# Mutations in an antibody Fv designed against ribosomal protein eS24

The target is small ribosomal subunit protein eS24 from Methanobacteriales.

Target sequence: MEIKIIEKKENPLLNRTEIKFECEYPAEGTPNILDVKHKLVALEDSSNDLLVVDNMKPNYGVATAVGLAKIYDSIEKLNEIETKAVIAKNEEPAEEVAEEAEDAE

Starting Fv, with heavy (HC) and light (LC) chains each numbered sequentially: VH: QVQLVQSGAEVKKPGASVKVSCKASGYNFRRSKIHWVRQAPGQGLEWVGWIDFYFDFTFYAQKFRGRVTMTRDTSISTAYMELSRLRSDDTAVYYCARTPIRRRRSPLDYWGRGTLVTVSS VL: QAVLTQPPSVSGAPGQRVTISCTGSSSSMGARSYVHWYQQLPGTAPKLLIYGNDKRPSGVPDRFSGSKSGTSASLAITGLQAEDEADYYCQSFDIFTGDWVFGGGTQLTVL

Predicted complex (target, then binder):
């Protein structure tokens, strides 16, 4: 699948970057939210624990979806601001979290 | 220890393609990006693009879109950069370098020794 | 044409202090950008010297330091030694384009 960044805004009051994106997946199924998250992390040079995908809404009749993502300056700020529902949608499998912790630092 | 071992020097004619390899060892290769950076003789560093090794995502500098392809083979921990329709001004040393996945605004913390690609008639 | 601007050369005598500047735009070197510095000794690959504006990786002497203010960054080298003679590059991430961008490089000569 391919991701197109539609808009990026800095929000200094919430210490985050807000991203509106479009996801294109011709001849594929609707992409998994974690796969979208991981591609956005790579494109934005961020980390898995600082970026959340808030929502993805498929466009009627086409193989595209529009979504919102947020990149926080810190894990503390992310946990302070984000809802439990958004955090849960973005939760990494335990095996992947352990591998990322080994690569940190 | 982390190592990035690159393939040997190549001599090519204009219009040909070249494929350079970068074999990673000493870390979890599946959890990093591999960048390609080139340096023409007597010139500075020029970023070509990156591949996310785990998810097979790529992103190329505008200058190289349509001519560069980056791939990887996870079974042998190797990344590849292929540059097509070579011109004499593509003569450069081509470096691979990695970033740690978990750091925002990550540095290129380990570099290969480079592969000289010479494009001449 | 480099996206980040560095002086093409600087020089200093052994034991002295030199600085190398690096300037960019709000998208390439703004408040949310990080600057990294690389040392390239003659005939070798670049090596990470400073990351995250001001942090040294293990094995880099503390006579190397970095700073960033506004859209400008600086690498400082104190106690200059003959082995510091190299090319130095700054590098950042452009938040608008998604590009990884380098400065044009600075050749340091130890007199």
């Amino acid at each position: 699948m391919e991701i197109k960044i539609i808009e990026k805004k800095e929000n200094p009051l919430l210490n985050r970057t807000e991203i509106k994106f479009e996801c294109e997946y011709p001849a594929e199924g609707t992409p998994n939210i974690l796969d979208v998250k991981h591609k956005l992390v790579a494109l934005e040079d961020s980390s898995n624990d600082l970026l959340v995908v808030d929502n993805m809404k498929p466009n009627y009749g086409v193989a595209t979806a529009v979504g919102l993502a947020k990149i926080y300056d810190s894990i503390e700020k992310l946990n302070e601001i984000e809802t439990k529902a958004v955090i849960a949608k973005n939760e990494e499998p335990a095996e992947e979290v352990a591998e990322e912790a080994e690569d940190a630092e | 220890q982390v190592q990035l071992v690159q393939s040997g020097a190549e001599v090519k004619k204009p219009g040909a393609s070249v494929k350079v390899s970068c074999k990673a060892s000493g870390y979890n290769f599946r959890r990093s990006k591999i960048h390609w950076v080139r340096q023409a003789p007597g010139q500075g560093l020029e970023w070509v693009g990156w591949i996310d090794f785990y998810f097979d995502f790529t992103f190329y500098a505008q200058k190289f879109r349509g001519r560069v392809t980056m791939t990887r083979d996870t079974s042998i921990s190797t990344a590849y950069m292929e540059l097509s329709r070579l011109r004499s001004d593509d003569t450069a040393v081509y470096y691979c370098a990695r970033t740690p996945i978990r750091r925002r605004r990550s540095p290129l913390d380990y570099w290969g020794r480079g592969t000289l690609v010479t494009v001449s008639s | 044409q480099a996206v980040l601007t560095q002086p093409p050369s600087v020089s200093g005598a052994p034991g002295q202090r030199v600085t190398i500047s690096c300037t960019g735009s709000s998208s390439s070197m703004g408040a949310r950008s990080y600057v990294h510095w690389y040392q390239q000794l003659p005939g070798t690959a670049p090596k990470l010297l400073i990351y995250g504006n001001d942090k040294r990786p293990s094995g880099v002497p503390d006579r190397f330091s970095g700073s960033k203010s506004g859209t400008s960054a600086s690498l400082a080298i104190t106690g200059l030694q003959a082995e510091d003679e190299a090319d130095y590059y700054c590098q950042s991430f452009d938040i608008f384009t998604g590009d990884w961008v380098f400065g044009g490089g600075t050749q340091l000569t130890v007199l």

All structures and binding changes here come from computational prediction rather than measurement.

## HC p.Arg31Lys and HC p.Arg103Ser

This double mutant is predicted to be a much weaker binder than the starting design, which remains the running best. HC Arg31, in CDR-H1, forms salt bridges with target Glu99 and Glu100 and hydrogen bonds to the Glu96 backbone. HC Arg103, in CDR-H3, pairs with target Glu105. Lysine keeps the charge without arginine's broad hydrogen-bonding group, and serine has neither. Either loss could matter, but the mutant cannot be placed reliably on the target.

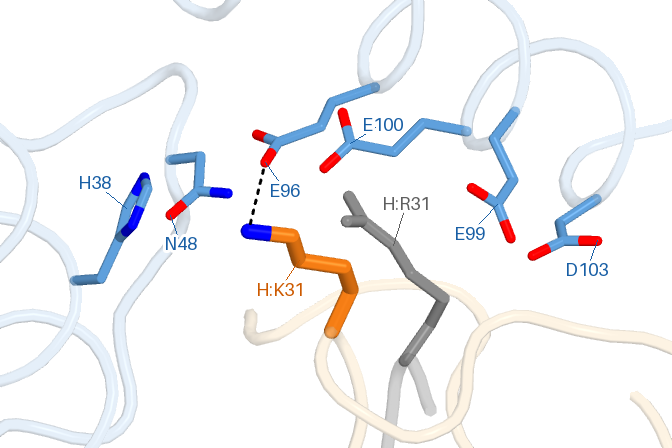
HC p.Arg31Lys near target Glu96, Glu99 and Glu100, with the old side chain gray, the new one orange and target residues blue. Here and below, any dashes link polar atoms that lie close in one sampled model; a bond that most other predictions lack is treated as absent in the text.

## HC p.Phe59Leu and HC p.Arg103Asn

These mutations sharply weaken predicted binding, and the model finds no trustworthy placement. They remove a CDR-H2 ring that rests on target Leu43 and the charge that pairs with target Glu105. Both mutants so far replace HC Arg103, which makes it a suspect, although neither tests it alone.

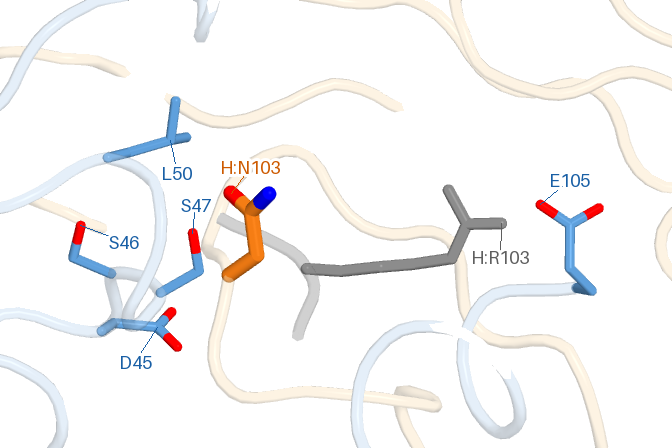
HC p.Arg103Asn with target Ser46, Leu50 and Glu105.

## HC p.Arg102Thr and LC p.Ile95Val

Compared with the running best, this pair is predicted to roughly preserve affinity, and it is not kept. In CDR-H3, HC Thr102 trades a salt bridge with target Glu100 for packing against Asp103, while HC Arg31 loses its bonds to target Glu96 and Glu99. Some contacts with this acidic stretch therefore seem expendable. In CDR-L3, LC Val95 retains the hydrogen bond to target Lys8, which uses the binder's backbone.

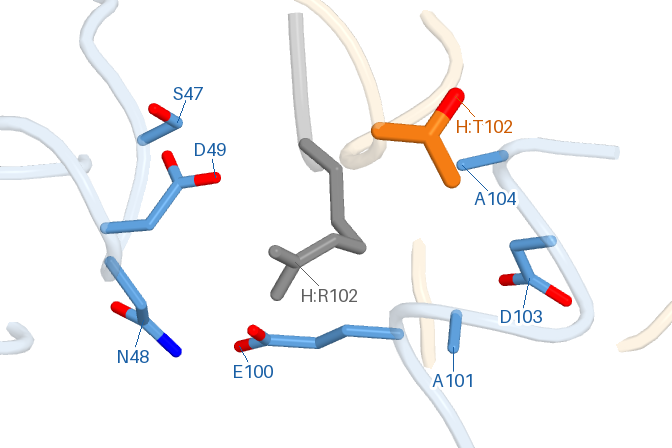
HC p.Arg102Thr beside target Glu100 and Asp103.

## LC p.Gly98Leu

This mutant is modelled as a much stronger binder and becomes the running best. Glycine at this CDR-L3 position has no consistent contact, whereas leucine grazes target Ile5, Lys8, Leu43 and Glu44. Elsewhere, HC Arg31 loses its hydrogen bond to target Glu96. Such light contacts hardly explain so large a gain. Leucine may shelter a nonpolar patch, or replacing glycine may steady the loop.

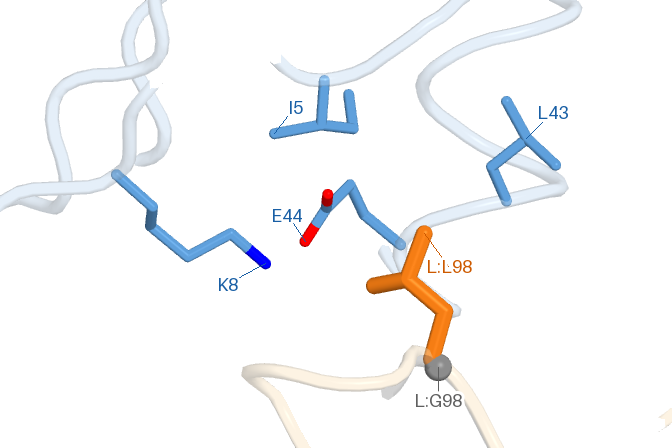
LC p.Gly98Leu among target Ile5, Lys8, Leu43 and Glu44.

## HC p.Phe55Tyr, HC p.Ile101Arg and HC p.Arg104Pro

Together these mutations improve predicted binding, and all three are carried forward. In CDR-H2, HC Tyr55 keeps the ring against target His38 and adds hydrogen bonds to His38 and Glu96. In CDR-H3, HC Ile101 only brushes target Glu100, but arginine lies along Asp103, Ala104 and Glu105 and hydrogen bonds to the Asp103 backbone. HC Pro104 keeps the contact with target Ser46 and exchanges Leu50 for Ser47.

LC Leu98 also settles against target Leu43, while HC Arg105 loses a backbone-to-backbone bond with target Asp45. Extra hydrogen-bond donors plausibly suit this acidic surface, but no single mutation can take the credit.

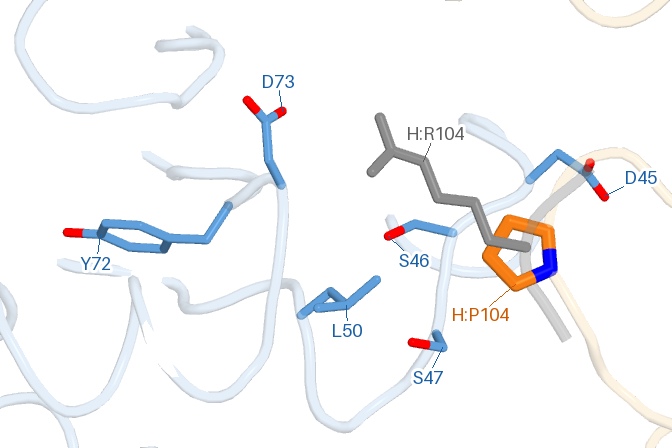
HC p.Arg104Pro near target Ser46, Ser47 and Leu50.

## HC p.Tyr55Phe and LC p.Phe93Leu

Relative to the running best, this pair is predicted to reduce affinity greatly. Without the hydroxyl, HC Phe55 still rests on target His38 but cannot hydrogen bond to it or to Glu96. In CDR-L3, LC Phe93 sits against target Glu44 and Asp45, which leucine scarcely reaches. Salt bridges to target Glu99 and Asp45 also disappear, although CDR-H3 gains backbone bonds to Asp45. The hydroxyl, the LC ring or both may be important.

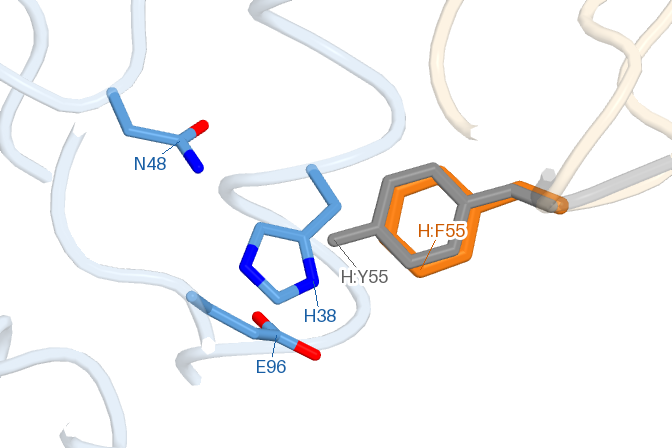
HC p.Tyr55Phe with target His38, Asn48 and Glu96.

## HC p.Phe53Pro and HC p.Ser106Gly

This mutant is a stronger predicted binder and becomes the running best. The local contacts do not explain why: HC position 53, in CDR-H2, has no stable contact before or after, and HC position 106, in CDR-H3, just skims target Asp45 either way.

Proline restricts a backbone and glycine frees it, so the loops may settle differently. Consistent with that, HC Asn28 gains a hydrogen bond to target Asp103, HC Phe57 reaches target Ala42, and HC Arg102 meets target Ala104. Meanwhile, HC Arg105 gives up a salt bridge and a hydrogen bond to target Asp45.

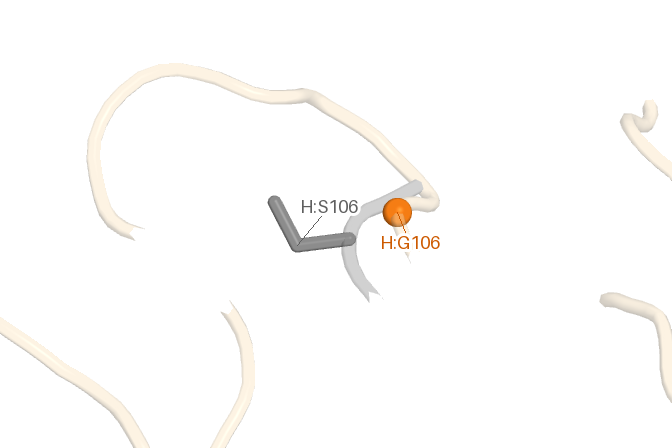
HC p.Ser106Gly, with no target residue close enough to be drawn.

## HC p.Phe57Met and LC p.Trp100Phe

These mutations greatly weaken computed binding. HC Phe57, in CDR-H2, covers target His38, Lys39 and Ala42, whereas methionine contacts Lys39 and Leu43. LC Trp100, in CDR-L3, presses against target Asp45, which the smaller phenylalanine only grazes. The hydrogen bond from HC Asn28 to target Asp103 also goes. Broad rings appear to fit this helix and the adjoining loop, though the two effects cannot be separated.

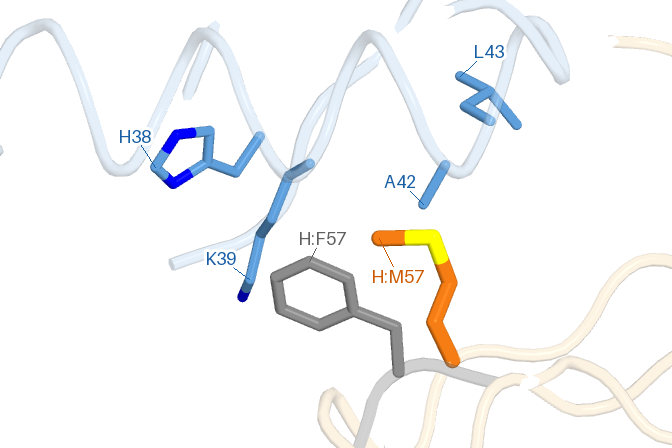
HC p.Phe57Met beside target His38, Lys39, Ala42 and Leu43.

## LC p.Ser28Asn

This mutation is expected to leave affinity about where it is, so the running best stays. Neither small polar residue makes a lasting target contact from this CDR-L1 position, which fits the neutral result.

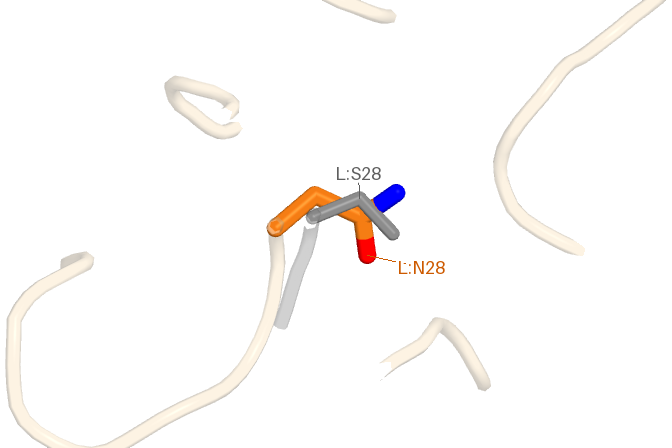
LC p.Ser28Asn, with no target residue near enough to show.

## HC p.Arg30Gly, HC p.Arg31Gln and LC p.Arg32Ile

The triple mutant is predicted to be a weaker binder than the running best. HC Gly30 loses a glancing contact with target Glu99. HC Gln31 lies against target Glu100, giving up arginine's salt bridges to Glu99 and Asp103. In CDR-L1, LC Ile32 still touches target Glu10 but loses the salt bridges to Glu10 and Asp73. The Fv also shifts on the target. Removing positive charge opposite two acidic patches is the likely cost.

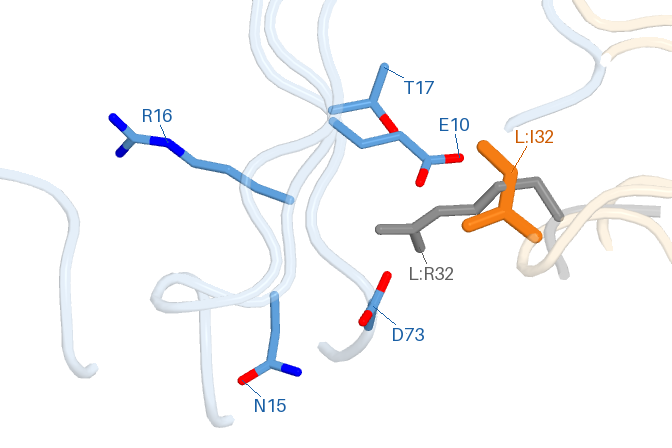
LC p.Arg32Ile near target Glu10 and Asp73.

## HC p.Asn28Tyr and HC p.Trp50Tyr

This pair weakens modelled binding by a wide margin. In CDR-H1, HC Tyr28 loses asparagine's hydrogen bond to target Asp103. In CDR-H2, HC Tyr50 replaces tryptophan's packing against target Ala42 and Leu43 with a hydrogen bond to the Ala42 backbone. HC Lys33 loses its own hold on that alanine. The new polar bond may be a poor substitute for nonpolar coverage, although HC Tyr28 could share the blame.

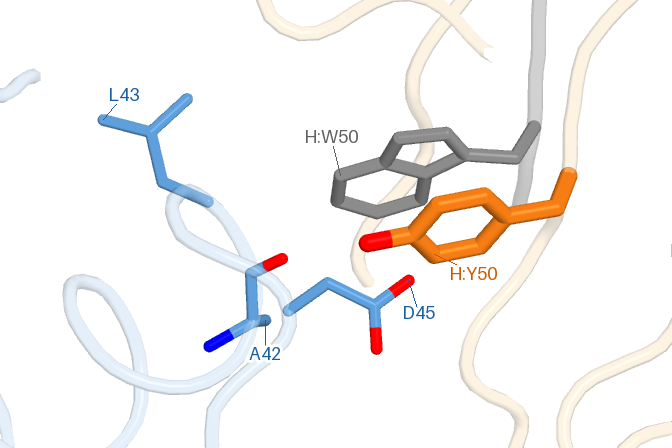
HC p.Trp50Tyr with target Ala42, Leu43 and Asp45.

## HC p.Phe57Gln and HC p.Arg101Tyr

Compared with the running best, these mutations are predicted to reduce affinity. HC Gln57 keeps target Lys39 but loses His38 and Ala42. HC Tyr101 keeps arginine's contact with target Asp103, adding Ala104 and a hydrogen bond to the Glu100 backbone. Those additions apparently fail to offset the lost ring, the lost charge or both.

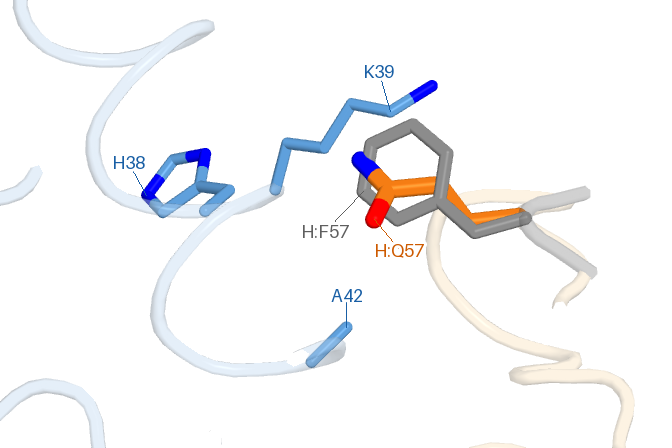
HC p.Phe57Gln beside target His38, Lys39 and Ala42.

## HC p.Phe59Ile

This single mutant is computed to be a far weaker binder than the running best. Isoleucine retains the contact with target Leu43 and even adds Ala42. However, HC Lys33 loses its hydrogen bond to the target Ala42 backbone, and contacts along the target's acidic C-terminal stretch rearrange. The flat ring may help seat neighbouring residues in a way that a branched side chain cannot, which also fits the earlier mutant containing HC Leu59.

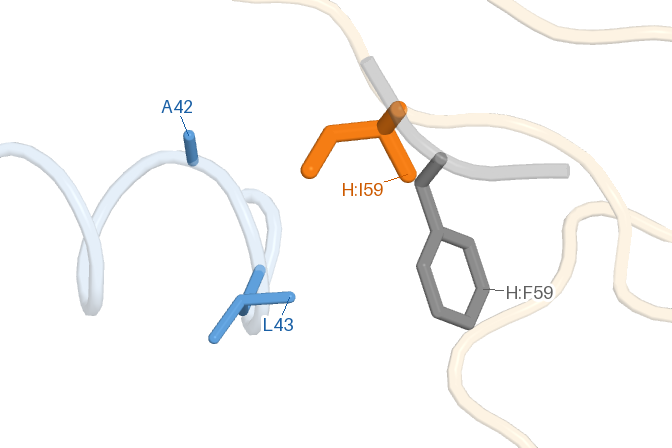
HC p.Phe59Ile next to target Ala42 and Leu43.

## HC p.Lys33Val, HC p.Arg105Asn and LC p.Phe93Leu

These mutations severely weaken predicted binding and leave no dependable model of the complex. In the running best, HC Lys33, in CDR-H1, bonds to the target Ala42 backbone and pairs with Asp45. HC Arg105, in CDR-H3, forms a salt bridge with target Glu44, and LC Phe93 lies against that same glutamate. Removing two charges and a ring probably strips too much from this small acidic site.

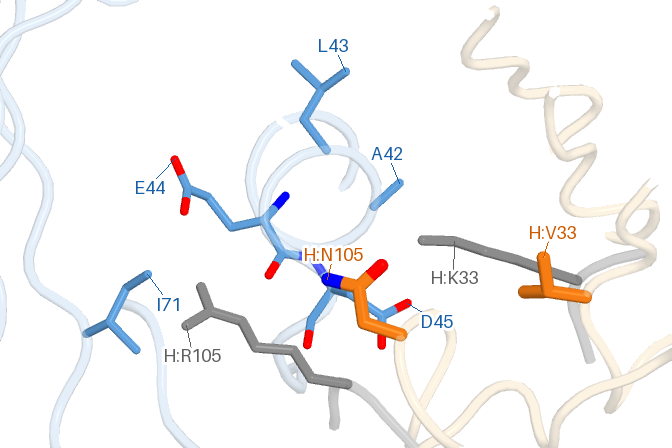
HC p.Arg105Asn and HC p.Lys33Val laid onto the running best's pose, near target Ala42, Glu44 and Asp45.

## LC p.Leu98Pro

Against the running best, this mutation is predicted to lower affinity. LC Leu98 sits against target Leu43, which proline only brushes, and HC Phe57 loses contact with target Ala42. Since leucine outperforms both flexible glycine and rigid proline, its nonpolar reach probably matters more than stiffness alone.

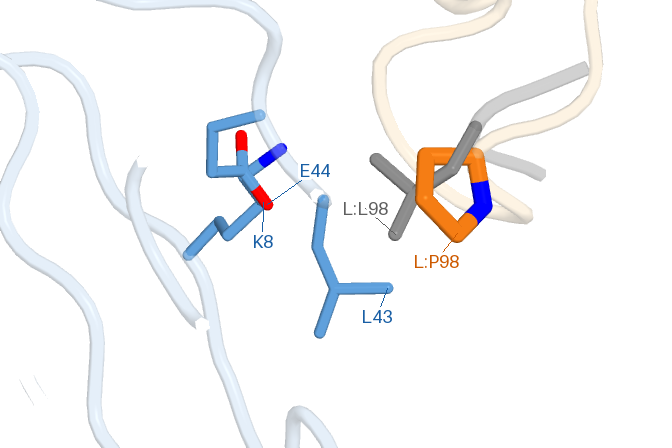
LC p.Leu98Pro near target Lys8, Leu43 and Glu44.

## The overall best design

The best design carries LC p.Gly98Leu together with HC p.Phe53Pro, p.Phe55Tyr, p.Ile101Arg, p.Arg104Pro and p.Ser106Gly. It is predicted to bind far better than the starting Fv, with a confidently modelled interface.

Its sequence: VH: QVQLVQSGAEVKKPGASVKVSCKASGYNFRRSKIHWVRQAPGQGLEWVGWIDPYYDFTFYAQKFRGRVTMTRDTSISTAYMELSRLRSDDTAVYYCARTPRRRPRGPLDYWGRGTLVTVSS VL: QAVLTQPPSVSGAPGQRVTISCTGSSSSMGARSYVHWYQQLPGTAPKLLIYGNDKRPSGVPDRFSGSKSGTSASLAITGLQAEDEADYYCQSFDIFTLDWVFGGGTQLTVL

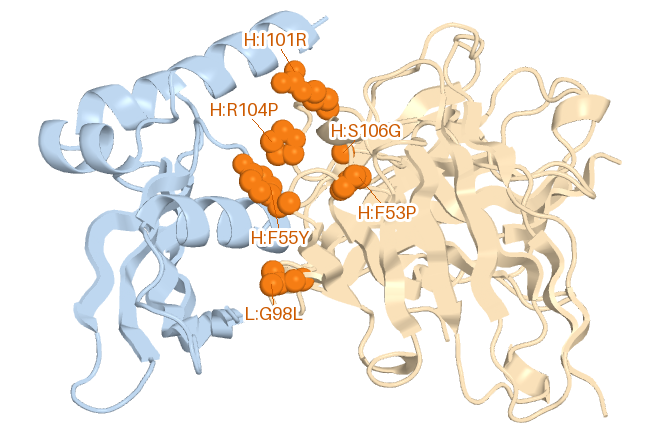
The whole complex, with the target pale blue, the binder pale orange and side chains that differ from the start as orange spheres.

## What eS24 wants from a binder

The predictions favor aromatic and nonpolar coverage of the target helix from His38 to Leu43, supplied by HC Trp50, Tyr55, Phe57 and Phe59, plus LC Leu98. Single mutations support HC Phe59 and LC Leu98 directly, while evidence for the others comes from combinations.

Around that patch, they favor positive side chains facing acidic ones. HC Lys33 and Arg105 meet target Asp45 and Glu44, backed by the rings of LC Phe93 and Trp100. HC Arg31 pairs with target Glu99 and Asp103, and LC Arg32 with target Glu10 and Asp73. HC Pro53 and Gly106 are favored as a pair, possibly for loop shape.

The predictions argue against shrinking the central rings, replacing them with aliphatic or polar chains, or removing several positive charges together. HC position 102 and LC positions 28 and 95 tolerate the substitutions tried. An added contact alone is a poor guide, since several mutants gain one and still lose predicted affinity.